A lone cysteine, flanked on its helix by hydrophobic and acidic side chains, marks the middle of the binding site on this target, a carrier domain-containing protein from Eubacteriales. The binder is a helical miniprotein of 79 residues.

Target sequence, possibly one domain of the protein: MELKDLIKVIERFIPDYRNSVTDETLLTDLGLSSLDMMILICEIEKIYKIDIDLTMLKNIKTVKDFYAAVIQ

Starting binder: LREKLDALLDRIIENPENLDENTEMGEEIIDEAAEIIEEIPEEEELEEEEAFRMIREIFRALNPYPKVRSALIRRLRSQ

Here is the predicted structure of the unmutated complex.
Amino acid sequence: MELKDLIKVIERFIPDYRNSVTDETLLTDLGLSSLDMMILICEIEKIYKIDIDLTMLKNIKTVKDFYAAVIQ
Amino acid sequence: LREKLDALLDRIIENPENLDENTEMGEEIIDEAAEIIEEIPEEEELEEEEAFRMIREIFRALNPYPKVRSALIRRLRSQ
């Protein structure tokens, strides 16, 4: 899984977001509620058949941080 | 809340052949799952990590039923 793949999944999850999503984008700027984040994580786990480390979630600020947790 | 989750998971397991978002059973599963998931963030006794684990259990139980799973997501995000 590459960073560009993660960005595509995020963009599909928020199709109404009008700005570009980059690795520096803050997850909070995407307008995702806590529930939205949990759903997004579950979708990524399903698509890529992985287990994302839930203890990493509180340290995730940017898309880059999220990607680092995904590829661990 | 755990009792509701366990009952939901049991229902999903017991009815694998009939679980479709367009059936009465599928609609009931989606409704109950959405209700439980919306209650989880309001539960004061749950740590954030445990709350996510409970939500993950529901979604993983629905992984074999992608249309039901997708309908649940649409339900949760439309509110």
């Amino acid at each position: 899984m590459e960073l560009k793949d993660l960005i595509k999944v995020i963009e599909r999850f928020i199709p109404d977001y009008r700005n570009s999503v980059t690795d520096e984008t803050l997850l909070t700027d995407l307008g995702l509620s806590s529930l939205d984040m949990m759903i997004l994580i579950c979708e990524i786990e399903k698509i890529y058949k992985i287990d994302i480390d839930l203890t990493m979630l509180k340290n995730i600020k940017t898309v880059k941080d999220f990607y680092a947790a995904v590829i661990q | 809340l755990r009792e509701k989750l366990d009952a939901l998971l049991d229902r999903i397991i017991e009815n694998p052949e009939n679980l479709d978002e367009n059936t009465e059973m599928g609609e009931e599963i989606i409704d109950e799952a959405a209700e439980i998931i919306e209650e989880i963030p309001e539960e004061e006794e749950l740590e954030e990590e445990e709350a996510f684990r409970m939500i993950r259990e529901i979604f993983r139980a629905l992984n074999p039923y992608p249309k039901v799973r997708s309908a649940l997501i649409r339900r949760l995000r439309s509110q």

All structures and changes in binding described here are computed predictions, and none has been checked by experiment. Each step applies several swaps to the parent sequence, the best design at that point, and they are carried forward only if the variant outperforms it.

Initially, binder residues Ile37, Phe52, Ile55, Phe59, Ile73 and Leu76 cover a hydrophobic patch around the target's Leu35, Met38, Ile39 and Cys42. At its rim, binder arginines 56, 60, 69 and 77 pair with acidic target side chains.

The first step, Asn18Glu/Asn63Asp/Tyr65Phe, has an essentially neutral predicted effect, so the parent sequence stays. Binder positions 18 and 65 lie in loops with no lasting target contact. Asn63, on helix 3, rests against target Lys46, whereas Asp63 only grazes it despite the complementary charge. Binder Arg69 also loses its hydrogen bond to the backbone of target Cys42, with no evident net cost.

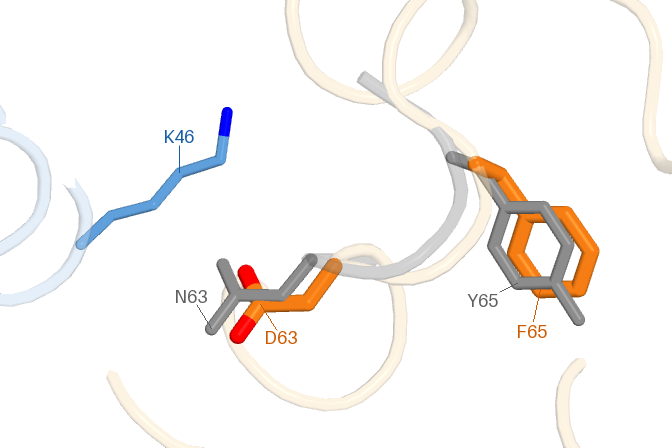
Asn63Asp and Tyr65Phe are shown with target Lys46, with old side chains in gray, new ones in orange and target residues in blue. Only one of the repeated predictions is pictured each time, with dashes for its possible hydrogen bonds; only those that persist from model to model count as bonds in the text.

Phe52Asn/Glu57Ser/Phe59Met outperforms the parent sequence in silico and replaces it. All three swaps lie on helix 3. Phe52 spreads over target Met38, Ile41, Cys42, Leu54 and Leu57, while the smaller Asn52 meets only Met38. Met59 keeps the contact of Phe59 with target Cys42 but gives up Ile39, and position 57 stays off the interface. Elsewhere, binder Ile55 gains target Leu35, binder Arg56 gains Cys42, and binder Ile73 loses Glu43. Removing the bulky rings may let the helix settle more comfortably, although no single swap can be credited.

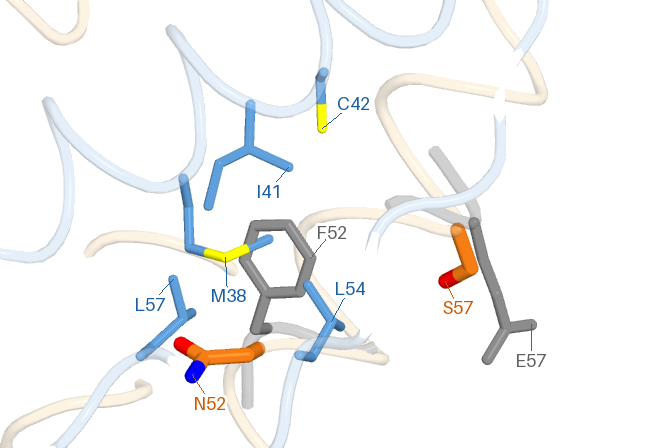
Phe52Asn and Glu57Ser are shown with target Met38, Ile41, Cys42, Leu54 and Leu57.

For Ile30Val/Pro41Val, the predicted effect is positive, and both helix 2 swaps join the parent sequence. Position 30 has no stable target contact either way, Val41 just brushes target Leu35, and binder Ile55 loses touch with target Met38. These contacts do not explain the gain. Replacing proline restores a backbone amide hydrogen and might steady the helix.

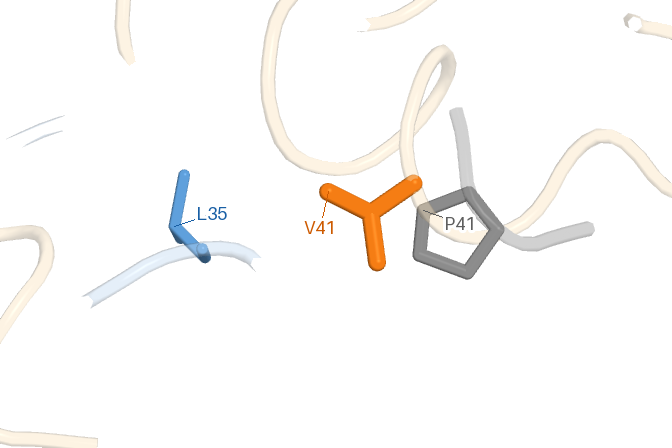
Pro41Val is shown with target Leu35.

Ile37Trp/Asn63Thr/Arg77Ile underperforms in silico by a wide margin, and no reliable binding arrangement emerges. In the parent sequence, Ile37 touches target Leu35 and Asn63 touches target Lys46. Arg77, on helix 4, forms a salt bridge with target Asp36, hydrogen bonds to the Phe13 backbone and lies against Phe13 and Ile39. Isoleucine cannot supply those polar bonds, and tryptophan may be too large for position 37.

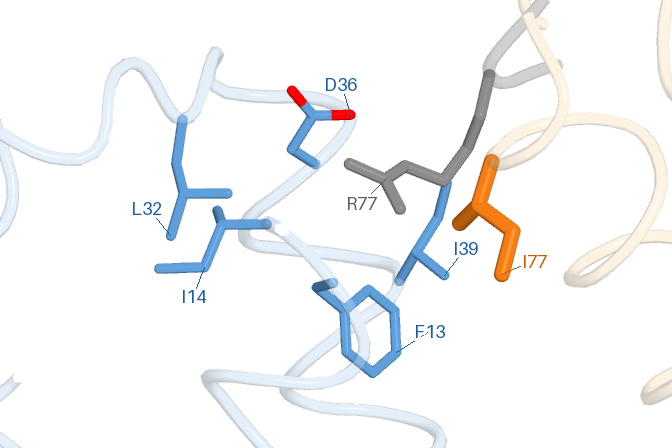
Arg77Ile is shown with target Phe13, Ile14, Leu32, Asp36 and Ile39.

The predicted effect of Glu49Thr/Asn63Gln/Arg69Leu is negative. Binder Glu49 only skims target Thr55, whereas Thr49 sits against Leu54 and Thr55. Gln63 retains target Lys46, and binder Met59 picks up Ile39. However, Leu69 on helix 4 hardly reaches Lys46 and lacks the arginine's salt bridge to target Glu43 and hydrogen bond to the Cys42 backbone. The added packing apparently fails to make up for that loss.

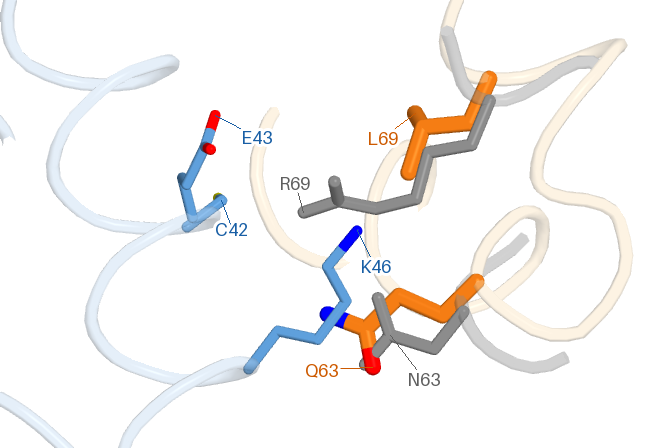
Arg69Leu and Asn63Gln appear with target Cys42, Glu43 and Lys46.

With Glu49Ala/Asn52Leu/Met59Val, the predicted effect is strongly negative. Ala49 leaves the interface, but Leu52 still meets target Met38 and Val59 still meets Cys42. Binder Glu48 even gains a hydrogen bond to target Ser34, and binder Ile55 and Arg56 both gain Met38. The contacts do not account for the drop, though a β-branched valine may sit poorly in helix 3.

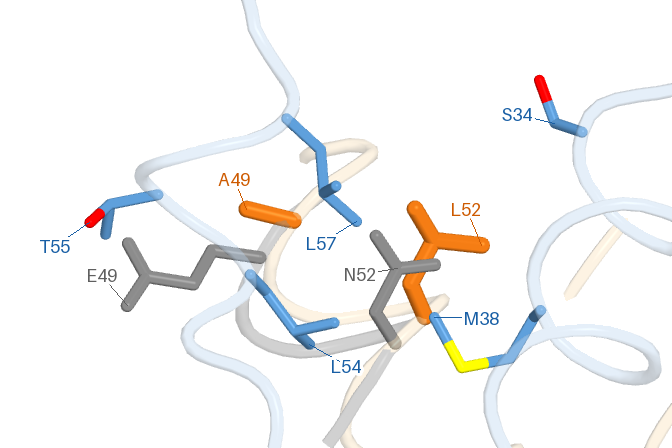
Asn52Leu and Glu49Ala appear with target Ser34, Met38, Leu54, Thr55 and Leu57.

Asn52Gln/Arg56Lys/Arg69Gln greatly underperforms the parent sequence in silico. Gln52 keeps target Met38. Lys56 preserves the arginine's salt bridges to target Glu45 and Asp51 and its hydrogen bond to the backbone of target Ile52, losing only Leu54. Gln69 hydrogen bonds to target Lys46 but no longer engages Glu43 or Cys42. The lost charge at position 69 is a plausible cause, though it is not tested alone.

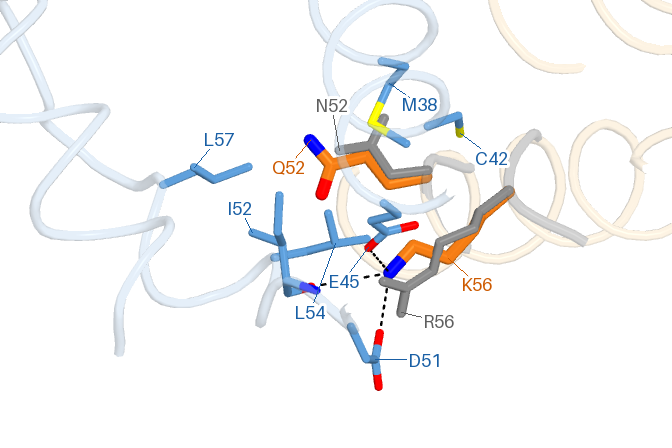
Arg56Lys and Asn52Gln are drawn with target residues including Met38, Cys42, Glu45, Asp51 and Leu54.

Val41Ile/Arg56Asn/Leu76Arg has a large negative predicted effect, and the binder docks differently. The short, neutral Asn56 merely grazes target Cys42, without the arginine's links to Glu45, Asp51 and Ile52. Leu76 covers target Leu35 and Ile39, whereas Arg76 finds no lasting partner, and neither does Ile41. Removing a charge from the acidic rim while placing one over the hydrophobic patch probably mismatches both surfaces.

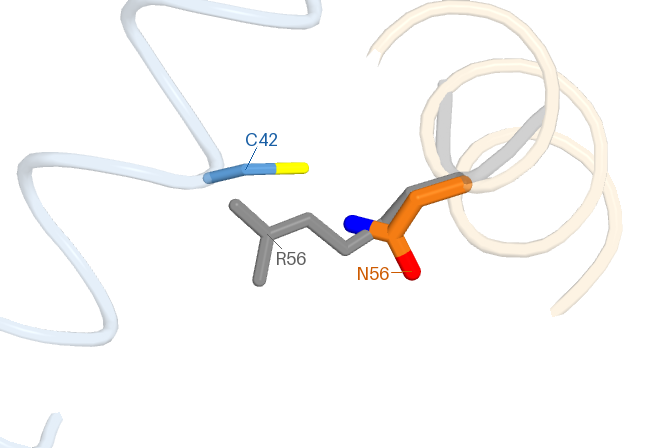
Arg56Asn is shown with target Cys42, the old binder being superimposed on the new pose.

In silico, Arg60Asn/Arg69Lys/Ile73Met underperforms severely, and the variant cannot be placed on the target with confidence. In the parent sequence, Arg60 on helix 3 pairs with target Glu45 and Asp51, and Ile73 on helix 4 leans on target Ile39 and Glu43. Asparagine cannot form salt bridges, Lys69 keeps the charge but lacks arginine's broad hydrogen-bonding group, and Met73 is more flexible than isoleucine. Any of these could contribute.

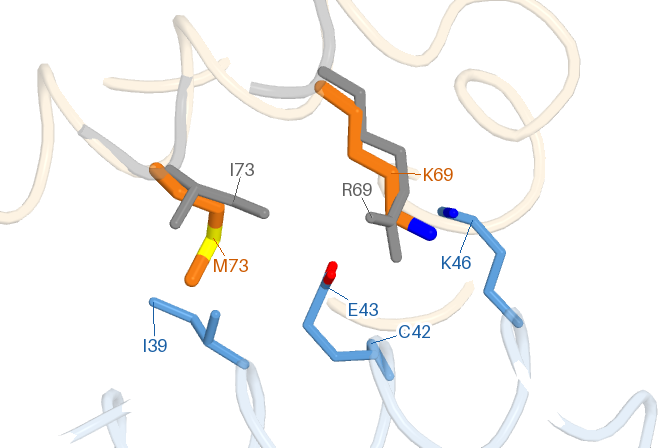
Arg69Lys and Ile73Met are overlaid on the earlier pose, with target Ile39, Cys42, Glu43 and Lys46.

The next step, Val41Ile/Arg69Trp/Arg77Phe, is strongly negative in its predicted effect and yields no dependable complex. Binder position 41 is peripheral, but the arginines being replaced pair with target Glu43 and Asp36. Aromatic rings offer bulk without positive charge, which likely suits these acidic positions poorly.

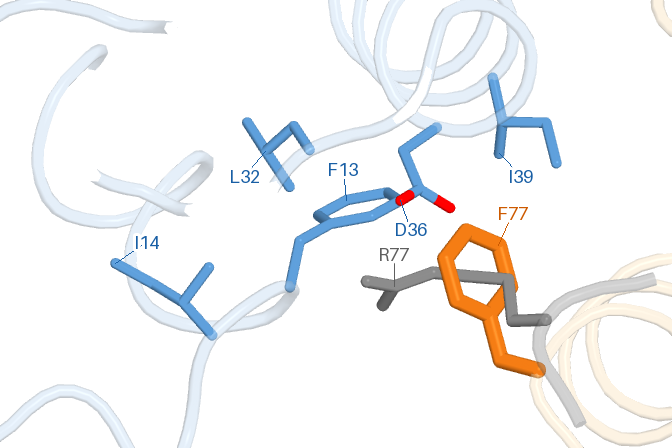
Arg77Phe is drawn with target Phe13, Ile14, Leu32, Asp36 and Ile39.

Arg56Lys/Arg69Asn/Arg77Ile underperforms heavily in silico. The binder adopts another orientation, in which none of the new residues holds a contact with the target. Since Lys56 keeps its salt bridges in an earlier variant, their absence here may follow from helix 4 losing its attachments to target Glu43 and Asp36.

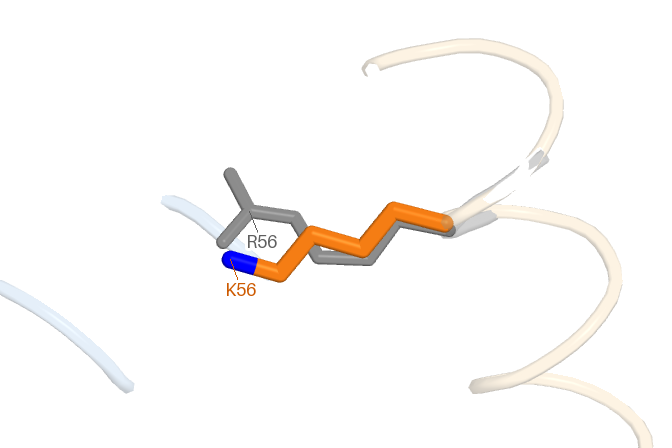
Arg56Lys is shown with the old binder superimposed on the new pose and no target residue near enough to draw.

For Glu49Asp/Met59Lys, the predicted effect is sharply negative, and the binder's placement becomes uncertain. Glu49 has only a glancing contact with target Thr55 in the parent sequence, while Met59 lies on target Cys42 at the center of the site. Burying a lysine there would probably be costly, although aspartate at 49 could also weaken the helix.

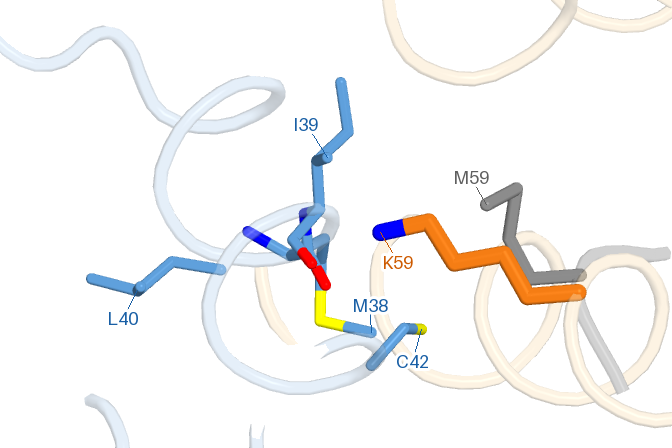
Met59Lys is overlaid on the earlier pose, with target Met38, Ile39, Leu40 and Cys42.

Ile37Val/Arg69Pro falls far below the parent sequence in silico, with no trustworthy model of the complex. Valine shortens the side chain that reaches target Leu35. Proline cannot reproduce the bonds from Arg69 to target Glu43 and Cys42, and it may distort helix 4 as well.

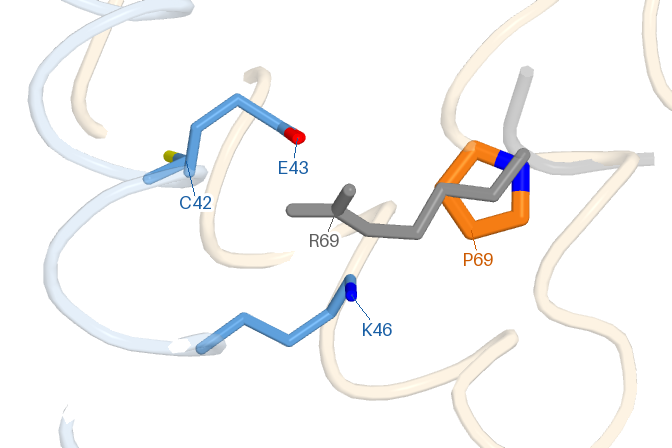
Arg69Pro is overlaid on the earlier pose, with target Cys42, Glu43 and Lys46.

Ile55Asp/Arg69Glu produces a large negative predicted effect. The binder sits differently, and neither new residue engages the target. In the original arrangement, Asp55 would put a charge beside target Leu35, and Glu69 would face the like-charged target Glu43. Both are probably unfavorable.

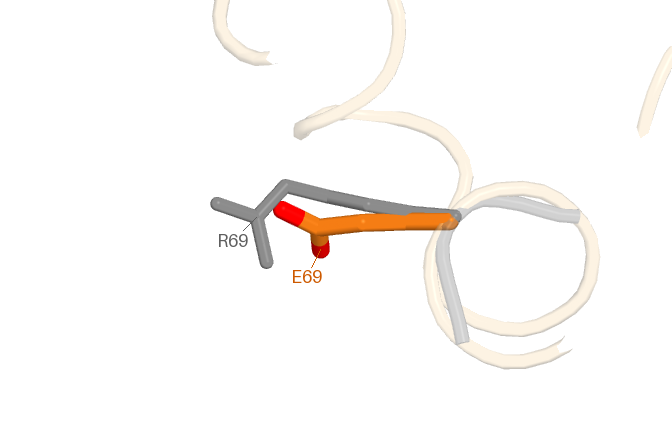
Arg69Glu is shown with the old binder laid over the new pose and no target residue within drawing range.

Ser70Gln/Leu76Lys/Arg77Leu underperforms by a long way in silico, leaving no well-defined binding mode. Ser70 has no lasting target contact to lose. The other swaps reverse the polarity of neighboring positions on helix 4, putting a charge where Leu76 covers target Leu35 and Ile39, and a hydrocarbon where Arg77 pairs with target Asp36. That reversal is a likely explanation.

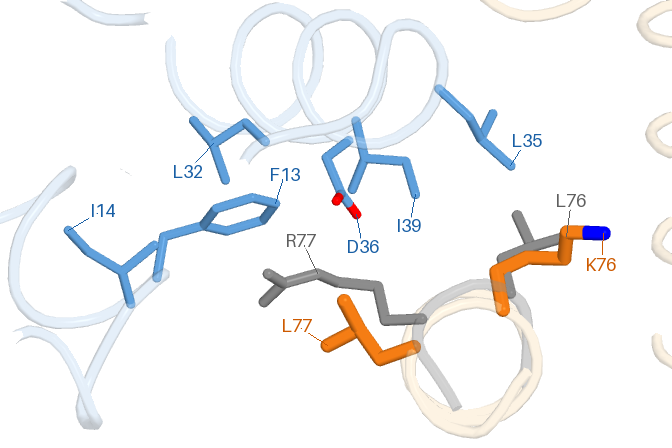
Arg77Leu and Leu76Lys appear with target Phe13, Ile14, Leu32, Leu35, Asp36 and Ile39.

The predicted effect of Asn52Asp/Arg77Trp is strongly negative. The binder shifts: Asp52 loses target Met38, Trp77 retains none of the arginine's contacts, and binder Asn63 comes away from target Lys46. Both swaps make the binder more negative, which may be unwelcome at this acidic site.

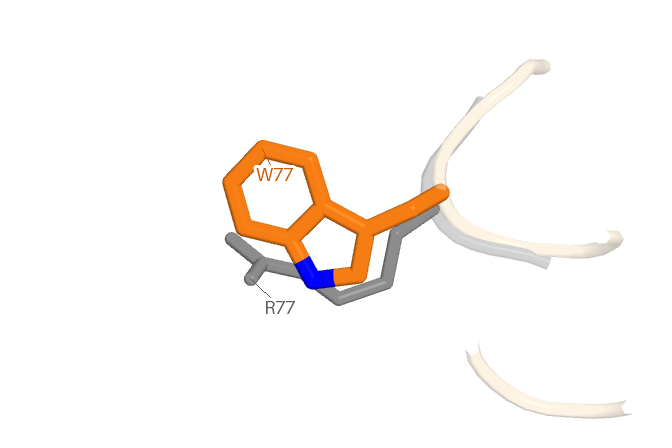
Arg77Trp is shown with the old binder aligned to the new pose and no target residue close enough to include.

Asn63Ser/Ile73Leu/Arg77Leu substantially underperforms in silico, to the point that no confident complex is obtained. Serine shortens the residue beside target Lys46, and Leu73 alters the branching over target Ile39 and Glu43. Leu77 cannot pair with target Asp36, a deficit shared by every replacement tried at that position and a plausible contributor here.

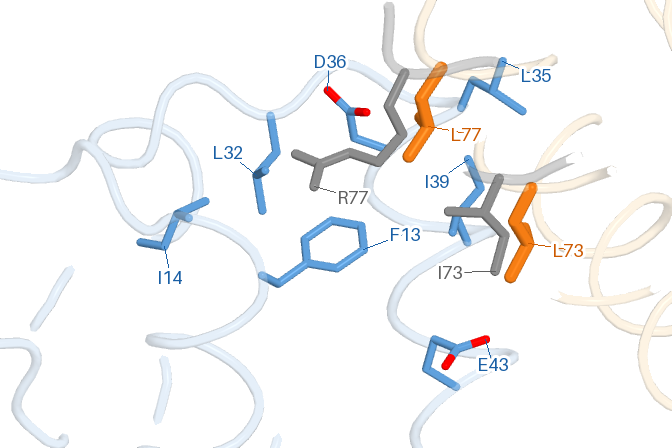
Arg77Leu and Ile73Leu appear with target residues including Phe13, Leu35, Asp36, Ile39 and Glu43.

The best design overall carries Ile30Val/Pro41Val/Phe52Asn/Glu57Ser/Phe59Met, from the second and third steps. It far outperforms the starting binder in silico, and its interface is predicted with confidence.

Final binder: LREKLDALLDRIIENPENLDENTEMGEEIVDEAAEIIEEIVEEEELEEEEANRMIRSIMRALNPYPKVRSALIRRLRSQ

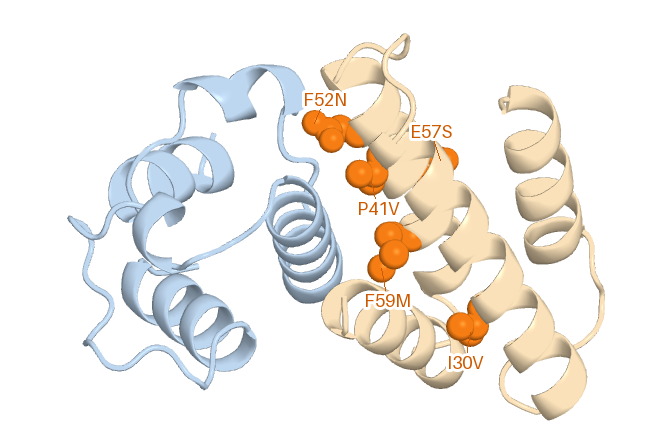
The final complex is shown with the target in pale blue, the binder in pale orange and the side chains that differ from the start as orange spheres.

For this target, the predictions favor a hydrophobic center of moderate bulk ringed by arginines, with the caution that no swap is tested alone. Aliphatic binder residues at 37, 55, 73 and 76 cover target Leu35 and Ile39. Binder Met59 on Cys42 and Asn52 on Met38, introduced together with Ser57, are preferred to a pair of phenylalanines. At the rim, binder Arg56 and Arg60 engage target Glu45 and Asp51, Arg69 engages Glu43 and the Cys42 backbone, and Arg77 engages Asp36 and the Phe13 backbone. Every variant that replaces one of these arginines is predicted to do worse. The models also disfavor variants with a charge at binder positions 52, 55, 59 or 76, and they do not reliably reward extra packing contacts.